Researcher: Which surface does this 88-residue minibinder cover on its target, a beta-mannosidase Ig-fold domain-containing protein from Spirochaetia?

Target sequence: MKTDDLYIENALLLDRPKRCSLVNPKLSMEIAEAQKGFSITIRCKAPAFDVALDASEIEGTFSDNLFNIRPTAQKVVLFKTKEKLTVEQFKGKLNVFDLWQSSR

Starting binder: MVHRILRLREDDLDIRIALFDRKGKPNAIIRLQADDEVLQEQLRSERPLSKEEAIDEVARVLKKLARRLGRPLDDARIRDILRRFFED

The two are predicted to dock like this:
């Protein structure tokens, strides 16, 4: 039954509430060194949807990506890498975007 | 900067795919979730890909991650979905 929902899936993309209900989530991030790379703590003041993280200039792997964040909670993501970077260097190479930002 | 997202639910498997370009190179972030287990992978291409090449690469990763979650996906089904996604 749900396997027949390709059209509904496309309708969800077209029916993104970007025009009606999206507000700036005002994402904030705290980055710290972790044992095998970096931890990224992400908070928001309004619901954030489809938060995408990109650090393609650095060899490594995120523990999660393309997630939602509620303003009453936070999201902790690990970026595992063997490259030796400072927190400031990593922050400068980290790109973050969400659905509101992408729809502007 | 360009951002396009596919959201798909196949039974109890939640699939999200985001497409973007980074410095003229196509990128995709692929996320699958079943129950509380999440797998994700980013595809990066050194060169622009044709539509069919992009479908091949995304399908390969989707099937790999789905198998790891114990929820194997049918190749023909996934390719049909991706063709519709890349047409829009």
């Amino acid at each position: 039954m749900k396997t027949d929902d390709l059209y509904i899936e496309n309708a969800l993309l077209l029916d993104r509430p970007k025009r009606c209900s999206l507000v700036n989530p005002k994402l904030s991030m705290e980055i710290a060194e972790a044992q095998k790379g970096f931890s990224i703590t992400i908070r928001c003041k309004a619901p954030a949807f489809d938060v995408a993280l990109d650090a393609s200039e650095i060899e490594g792997t995120f523990s999660d990506n393309l997630f939602n964040i509620r303003p009453t909670a936070q999201k902790v993501v690990l970026f595992k890498t063997k490259e030796k970077l400072t927190v400031e260097q990593f922050k400068g190479k980290l790109n973050v975007f969400d659905l509101w930002q992408s729809s502007r | 900067m360009v951002h396009r997202i596919l959201r798909l639910r196949e039974d109890d498997l939640d699939i999200r795919i985001a497409l973007f370009d980074r410095k003229g190179k196509p990128n995709a972030i692929i996320r699958l979730q079943a129950d509380d287990e999440v797998l994700q992978e980013q595809l990066r291409s050194e060169r622009p890909l044709s539509k069919e090449e992009a479908i091949d690469e995304v399908a390969r990763v989707l099937k790999k991650l789905a198998r790891r979650l114990g929820r194997p996906l049918d190749d023909a089904r996934i390719r049909d979905i991706l063709r519709r996604f890349f047409e829009d």

Modeller: Its strands cover a patch where target A52, L66 and F97 lie among acidic D50, D54, E57 and D64. Every structure and binding verdict here comes from prediction, not measurement. Each variant edits the incumbent, the best binder so far, and is compared with it.

Researcher: Binder I29, in strand 3, rests against target A52, N65 and L66, while R77, in helix 2, grazes target D4. Is the I29S and R77T variant worth pursuing?

Modeller: No, it is predicted to bind far worse. The binder shifts, T77 has no steady partner, and S29 hydrogen-bonds to target N65 but leaves A52 and L66. Lost nonpolar packing is a plausible cause, though neither edit is isolated.

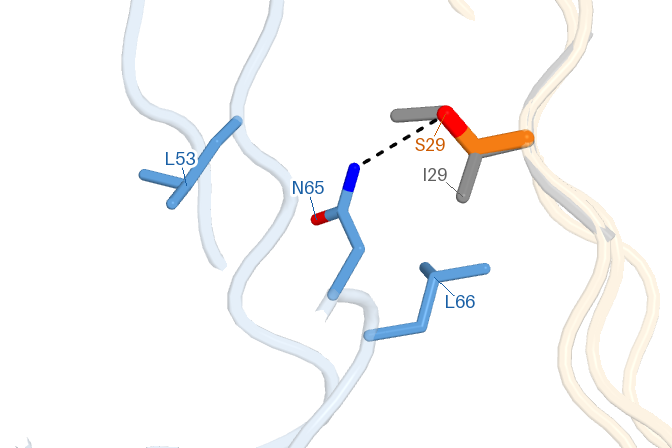
I29S near target L53, N65 and L66, with the old binder overlaid on the new pose, old side chain gray, new orange and target residues blue. In every panel, a dashed line is a polar contact in that particular model; the discussion ignores those that don't recur across predictions.

Researcher: Binder L6, in strand 1, brushes target E9. Describe the predicted binding consequence of L6P.

Modeller: Negligible. In a shifted pose, P6 meets target L12 while binder I5 leaves target D50, perhaps an even trade. The incumbent stays.

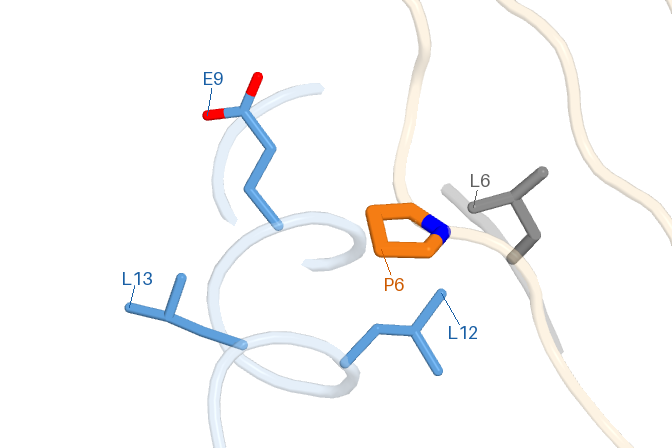
L6P near target E9, L12 and L13.

Researcher: Binder loop residue K23 forms a salt bridge with target E57. Suppose K23R comes with I29T, at the position touching target A52, N65 and L66. What happens?

Modeller: Predicted binding weakens greatly. R23 loses the bridge, and T29 keeps target N65 and L66 but not A52. Threonine may be too small and polar here, although either edit could be responsible.

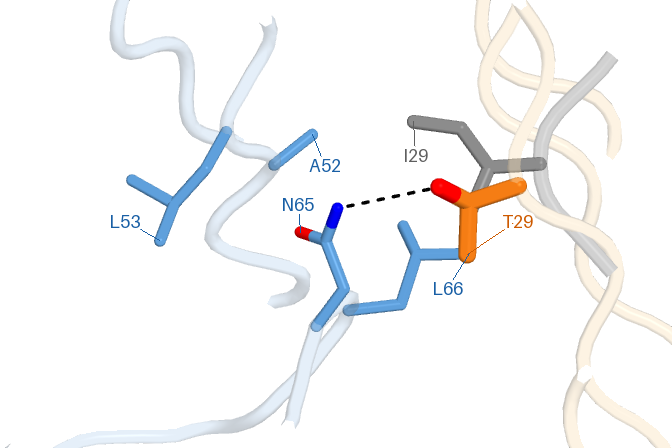
I29T near target A52, N65 and L66.

Researcher: Binder R84, in helix 2, skims target L6. What does R84L do to affinity?

Modeller: Nothing meaningful; predicted affinity holds steady. Leucine makes the same marginal contact, suggesting this position contributes little. The edit is not kept.

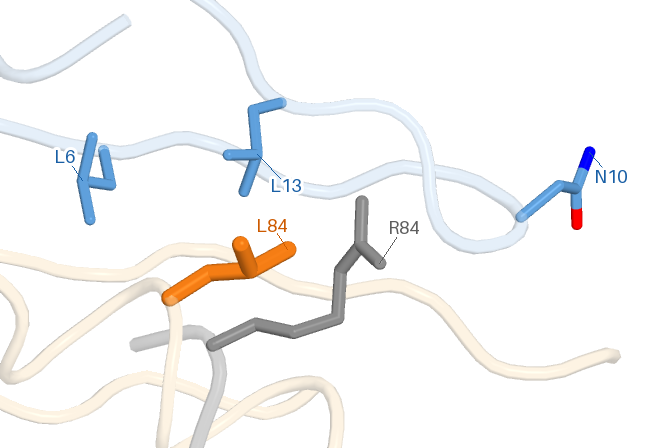
R84L near target L6, N10 and L13.

Researcher: Binder V2, in the N-terminal loop, has no steady partner. Q40, in strand 4, hydrogen-bonds to the target F62 backbone and touches D64 and N65. Is V2M with Q40P worth pursuing?

Modeller: Yes, it is predicted to bind better and becomes the incumbent. M2 reaches target S102, and P40 sits against target S63, D64 and N65. Methionine's reach or proline's compact ring may outweigh the lost hydrogen bond.

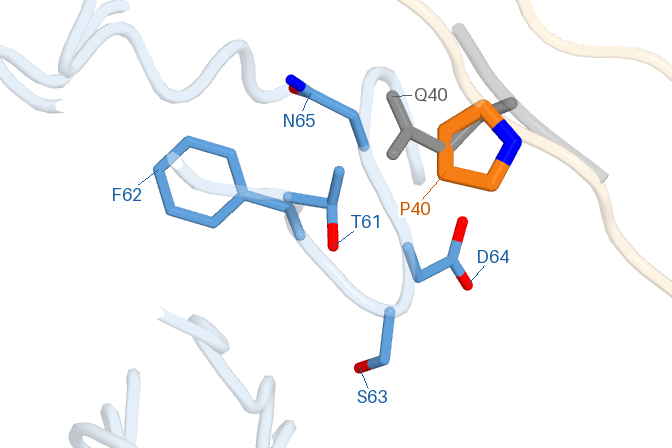
Q40P near target F62, S63, D64 and N65.

Researcher: Binder L6 now grazes target L6 and L14, and F20, in strand 2, leans on target F97. What is predicted for L6G with F20H?

Modeller: Decline. The pose moves, and neither new residue holds a target contact. Histidine may replace phenylalanine's nonpolar face poorly, and glycine may loosen the strand.

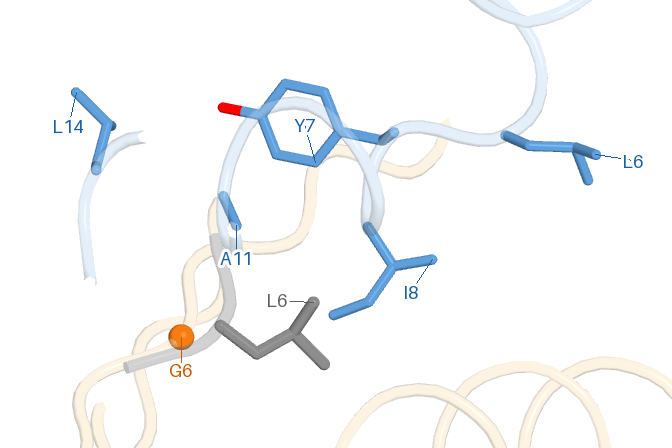
L6G near target L6, I8 and L14.

Researcher: Binder E87, in the C-terminal loop, has no lasting target contact. Suppose E87Q is introduced. What happens?

Modeller: Binding is expected to improve, and the edit is carried forward. Q87 also lacks a partner, though binder M1 gains target S102. Removing negative charge may suit an acidic target, but the contacts offer no direct explanation.

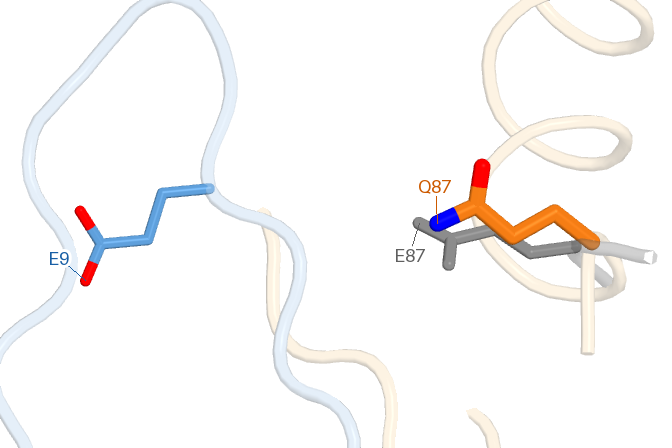
E87Q with target E9.

Researcher: Binder M2 now touches target D50, F97, D98 and S102, and its backbone hydrogen-bonds to S102. N27, in strand 3, brushes target D54. What do M2S and N27T do to affinity?

Modeller: They lower predicted affinity sharply. Neither new residue engages the target, and the binder shifts. Serine probably cannot span the surface methionine covers, though N27T may contribute.

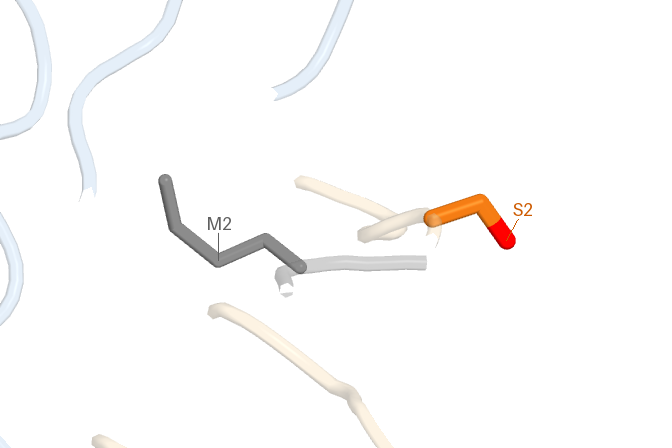
M2S, with the old binder overlaid on the new pose and no target residue close enough to draw.

Researcher: Binder R31, in strand 3, forms a salt bridge with target D64, bonds to the N65 backbone and touches L66. I81, in helix 2, skims target I8. Is R31Q with I81L worth pursuing?

Modeller: No, modelled binding is far worse. Q31 hydrogen-bonds to target D64 and N65 but loses the salt bridge and L66, while L81 has no stable contact. A neutral amide may be a poor substitute for arginine's charge, but the edits are not separated.

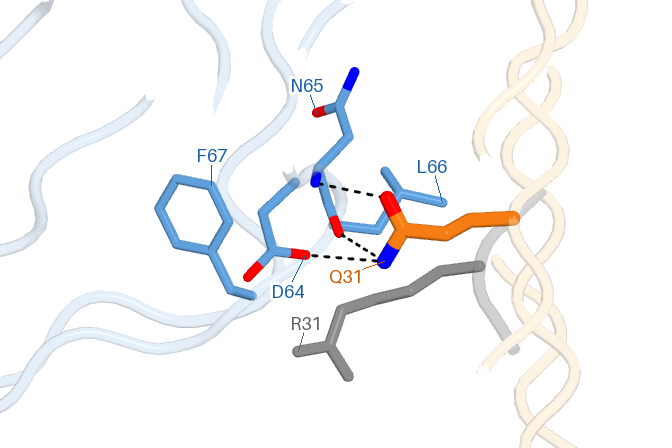
R31Q near target D64, N65 and L66.

Researcher: The binder's first residue, M1, touches target S102. What is the predicted effect of M1Y?

Modeller: None. Y1 covers target F97, Q101 and S102, but binder F20 loses target F97, so gain and loss may cancel. The incumbent keeps methionine.

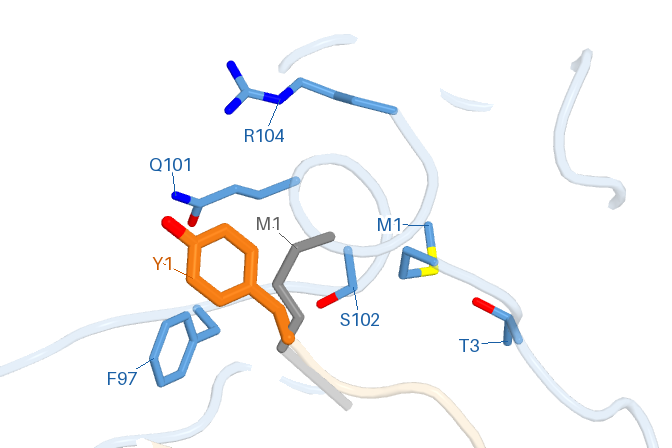
M1Y near target F97, Q101 and S102.

Researcher: Binder F20 lies against target D54 and F97. Suppose F20M is introduced alone. What happens?

Modeller: Binding is predicted to weaken. M20 retains only target F97, and the binder's first two residues lose contacts. A broad, nonpolar ring seems to fill this site better than a flexible chain.

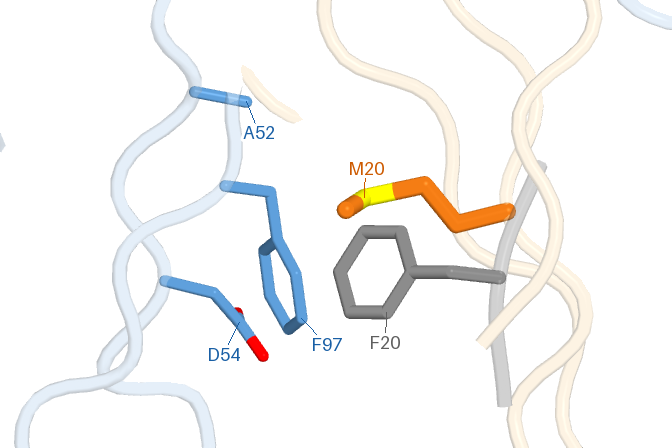
F20M near target A52, D54 and F97.

Researcher: In this incumbent, binder L6 rests on target I8. What does L6N do to affinity?

Modeller: It lowers computed affinity. N6 only grazes target L12, and the shifted binder loses N-terminal contacts. Given that proline is tolerated in an earlier variant, nonpolar packing may matter more here than leucine's exact shape.

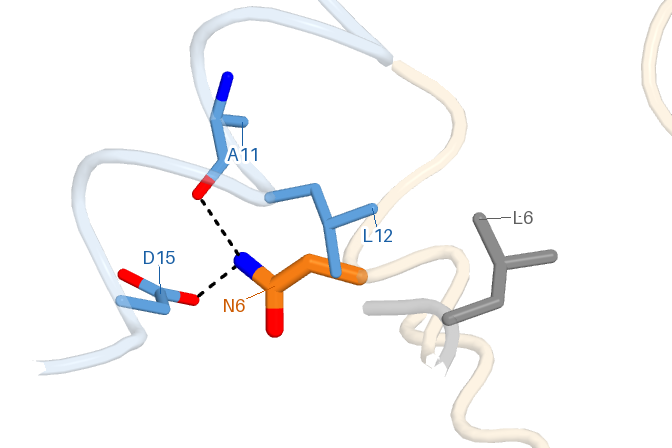
L6N near target A11, L12 and D15, with the old binder overlaid on the new pose.

Researcher: Binder M1 meets target S102, and M2 spans target D50, F97, D98 and S102. Is M1S with M2P worth pursuing?

Modeller: No, it is predicted to bind worse. S1 has no steady partner, and P2 touches target L12 instead. Both replacements are shorter, and proline restricts the backbone, so either could dislodge this end.

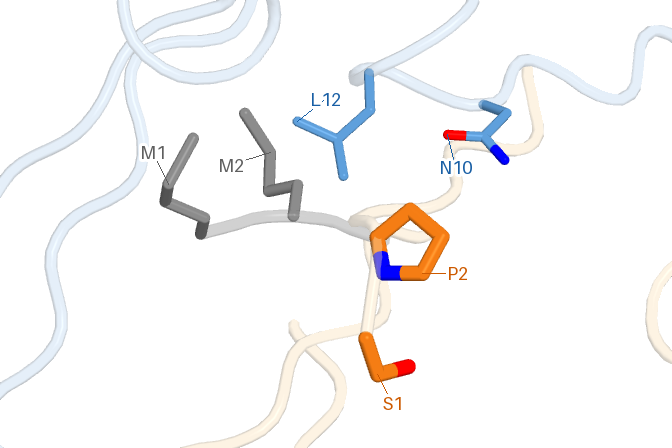
M1S and M2P near target N10 and L12, with the old binder overlaid on the new pose.

Researcher: In binder strand 1, I5 touches target D50, while L8 has no regular partner. What is predicted for I5M with L8A?

Modeller: Decline. M5 still meets target D50 and A8 remains unengaged, so these contacts explain little. The pose shifts, possibly because the edits alter the strand's own packing.

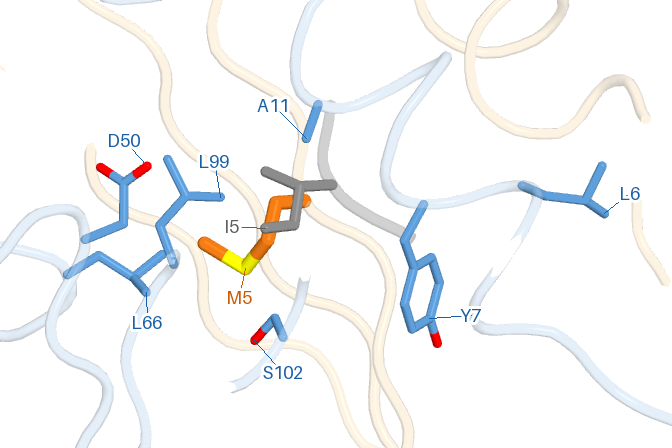
I5M near target Y7, D50 and L99.

Researcher: Binder R7, in strand 1, forms a salt bridge with target D50. Suppose R7Y is introduced. What happens?

Modeller: Predicted binding improves, making this the incumbent. Binder Y7 both hydrogen-bonds to target D50 and lies against it. Binder R16 already pairs with that charge, so added packing may be worth more than a second salt bridge.

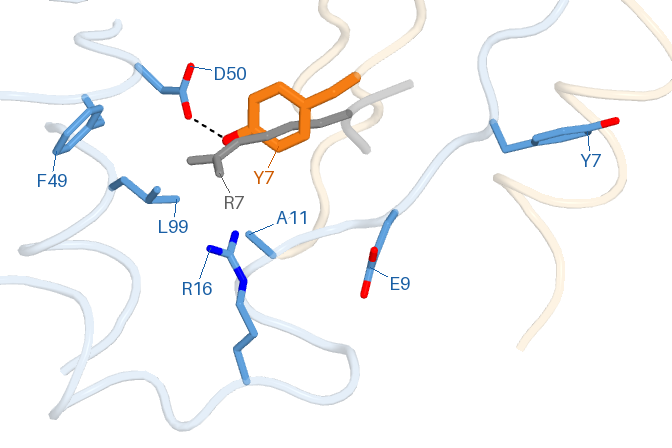
R7Y near target Y7, F49, D50 and L99.

Researcher: Binder Y7 holds target D50. Binder R16, in strand 2, bridges to that aspartate and hydrogen-bonds to target N68 and the L66 backbone. What do Y7E and R16Y do to affinity?

Modeller: They lower predicted affinity greatly. No reliable pose emerges, so new contacts are unknown. Glutamate may repel target D50 just as the arginine balancing it disappears.

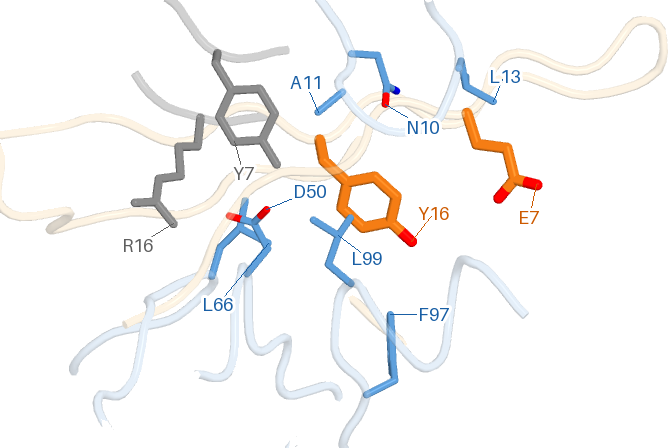
Y7E and R16Y near target D50, L66 and F97, with the variant overlaid on the earlier design's pose.

Researcher: Which design comes out best?

Modeller: The one carrying V2M, R7Y, Q40P and E87Q. It has a confidently modelled interface and is predicted to bind far better than the start.

Final binder: MMHRILYLREDDLDIRIALFDRKGKPNAIIRLQADDEVLPEQLRSERPLSKEEAIDEVARVLKKLARRLGRPLDDARIRDILRRFFQD

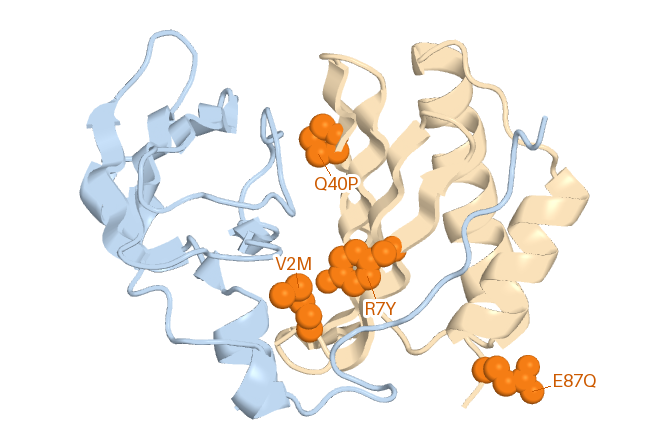
The final complex, with the target pale blue, the binder pale orange and side chains that differ from the start as orange spheres.

Researcher: What does this target want from a binder?

Modeller: The predictions favor nonpolar packing flanked by partners for the target's acids. Binder I29 covers target A52 and L66, and the F20 ring meets target F97. Positively charged binder R16, R22, K23 and R31 pair with target D50, D54, E57 and D64, respectively, while tyrosine suits binder position 7.

They also favor a long side chain at binder position 2, reaching target F97 and S102, a nonpolar one at 6 and neutral glutamine at 87. Proline fits at 40, though its own contribution is unresolved. With the caution that many edits come in pairs, they argue against small or polar residues at 2, 6 and 29, replacing phenylalanine at 20, and removing the positive charge at 16 or 31.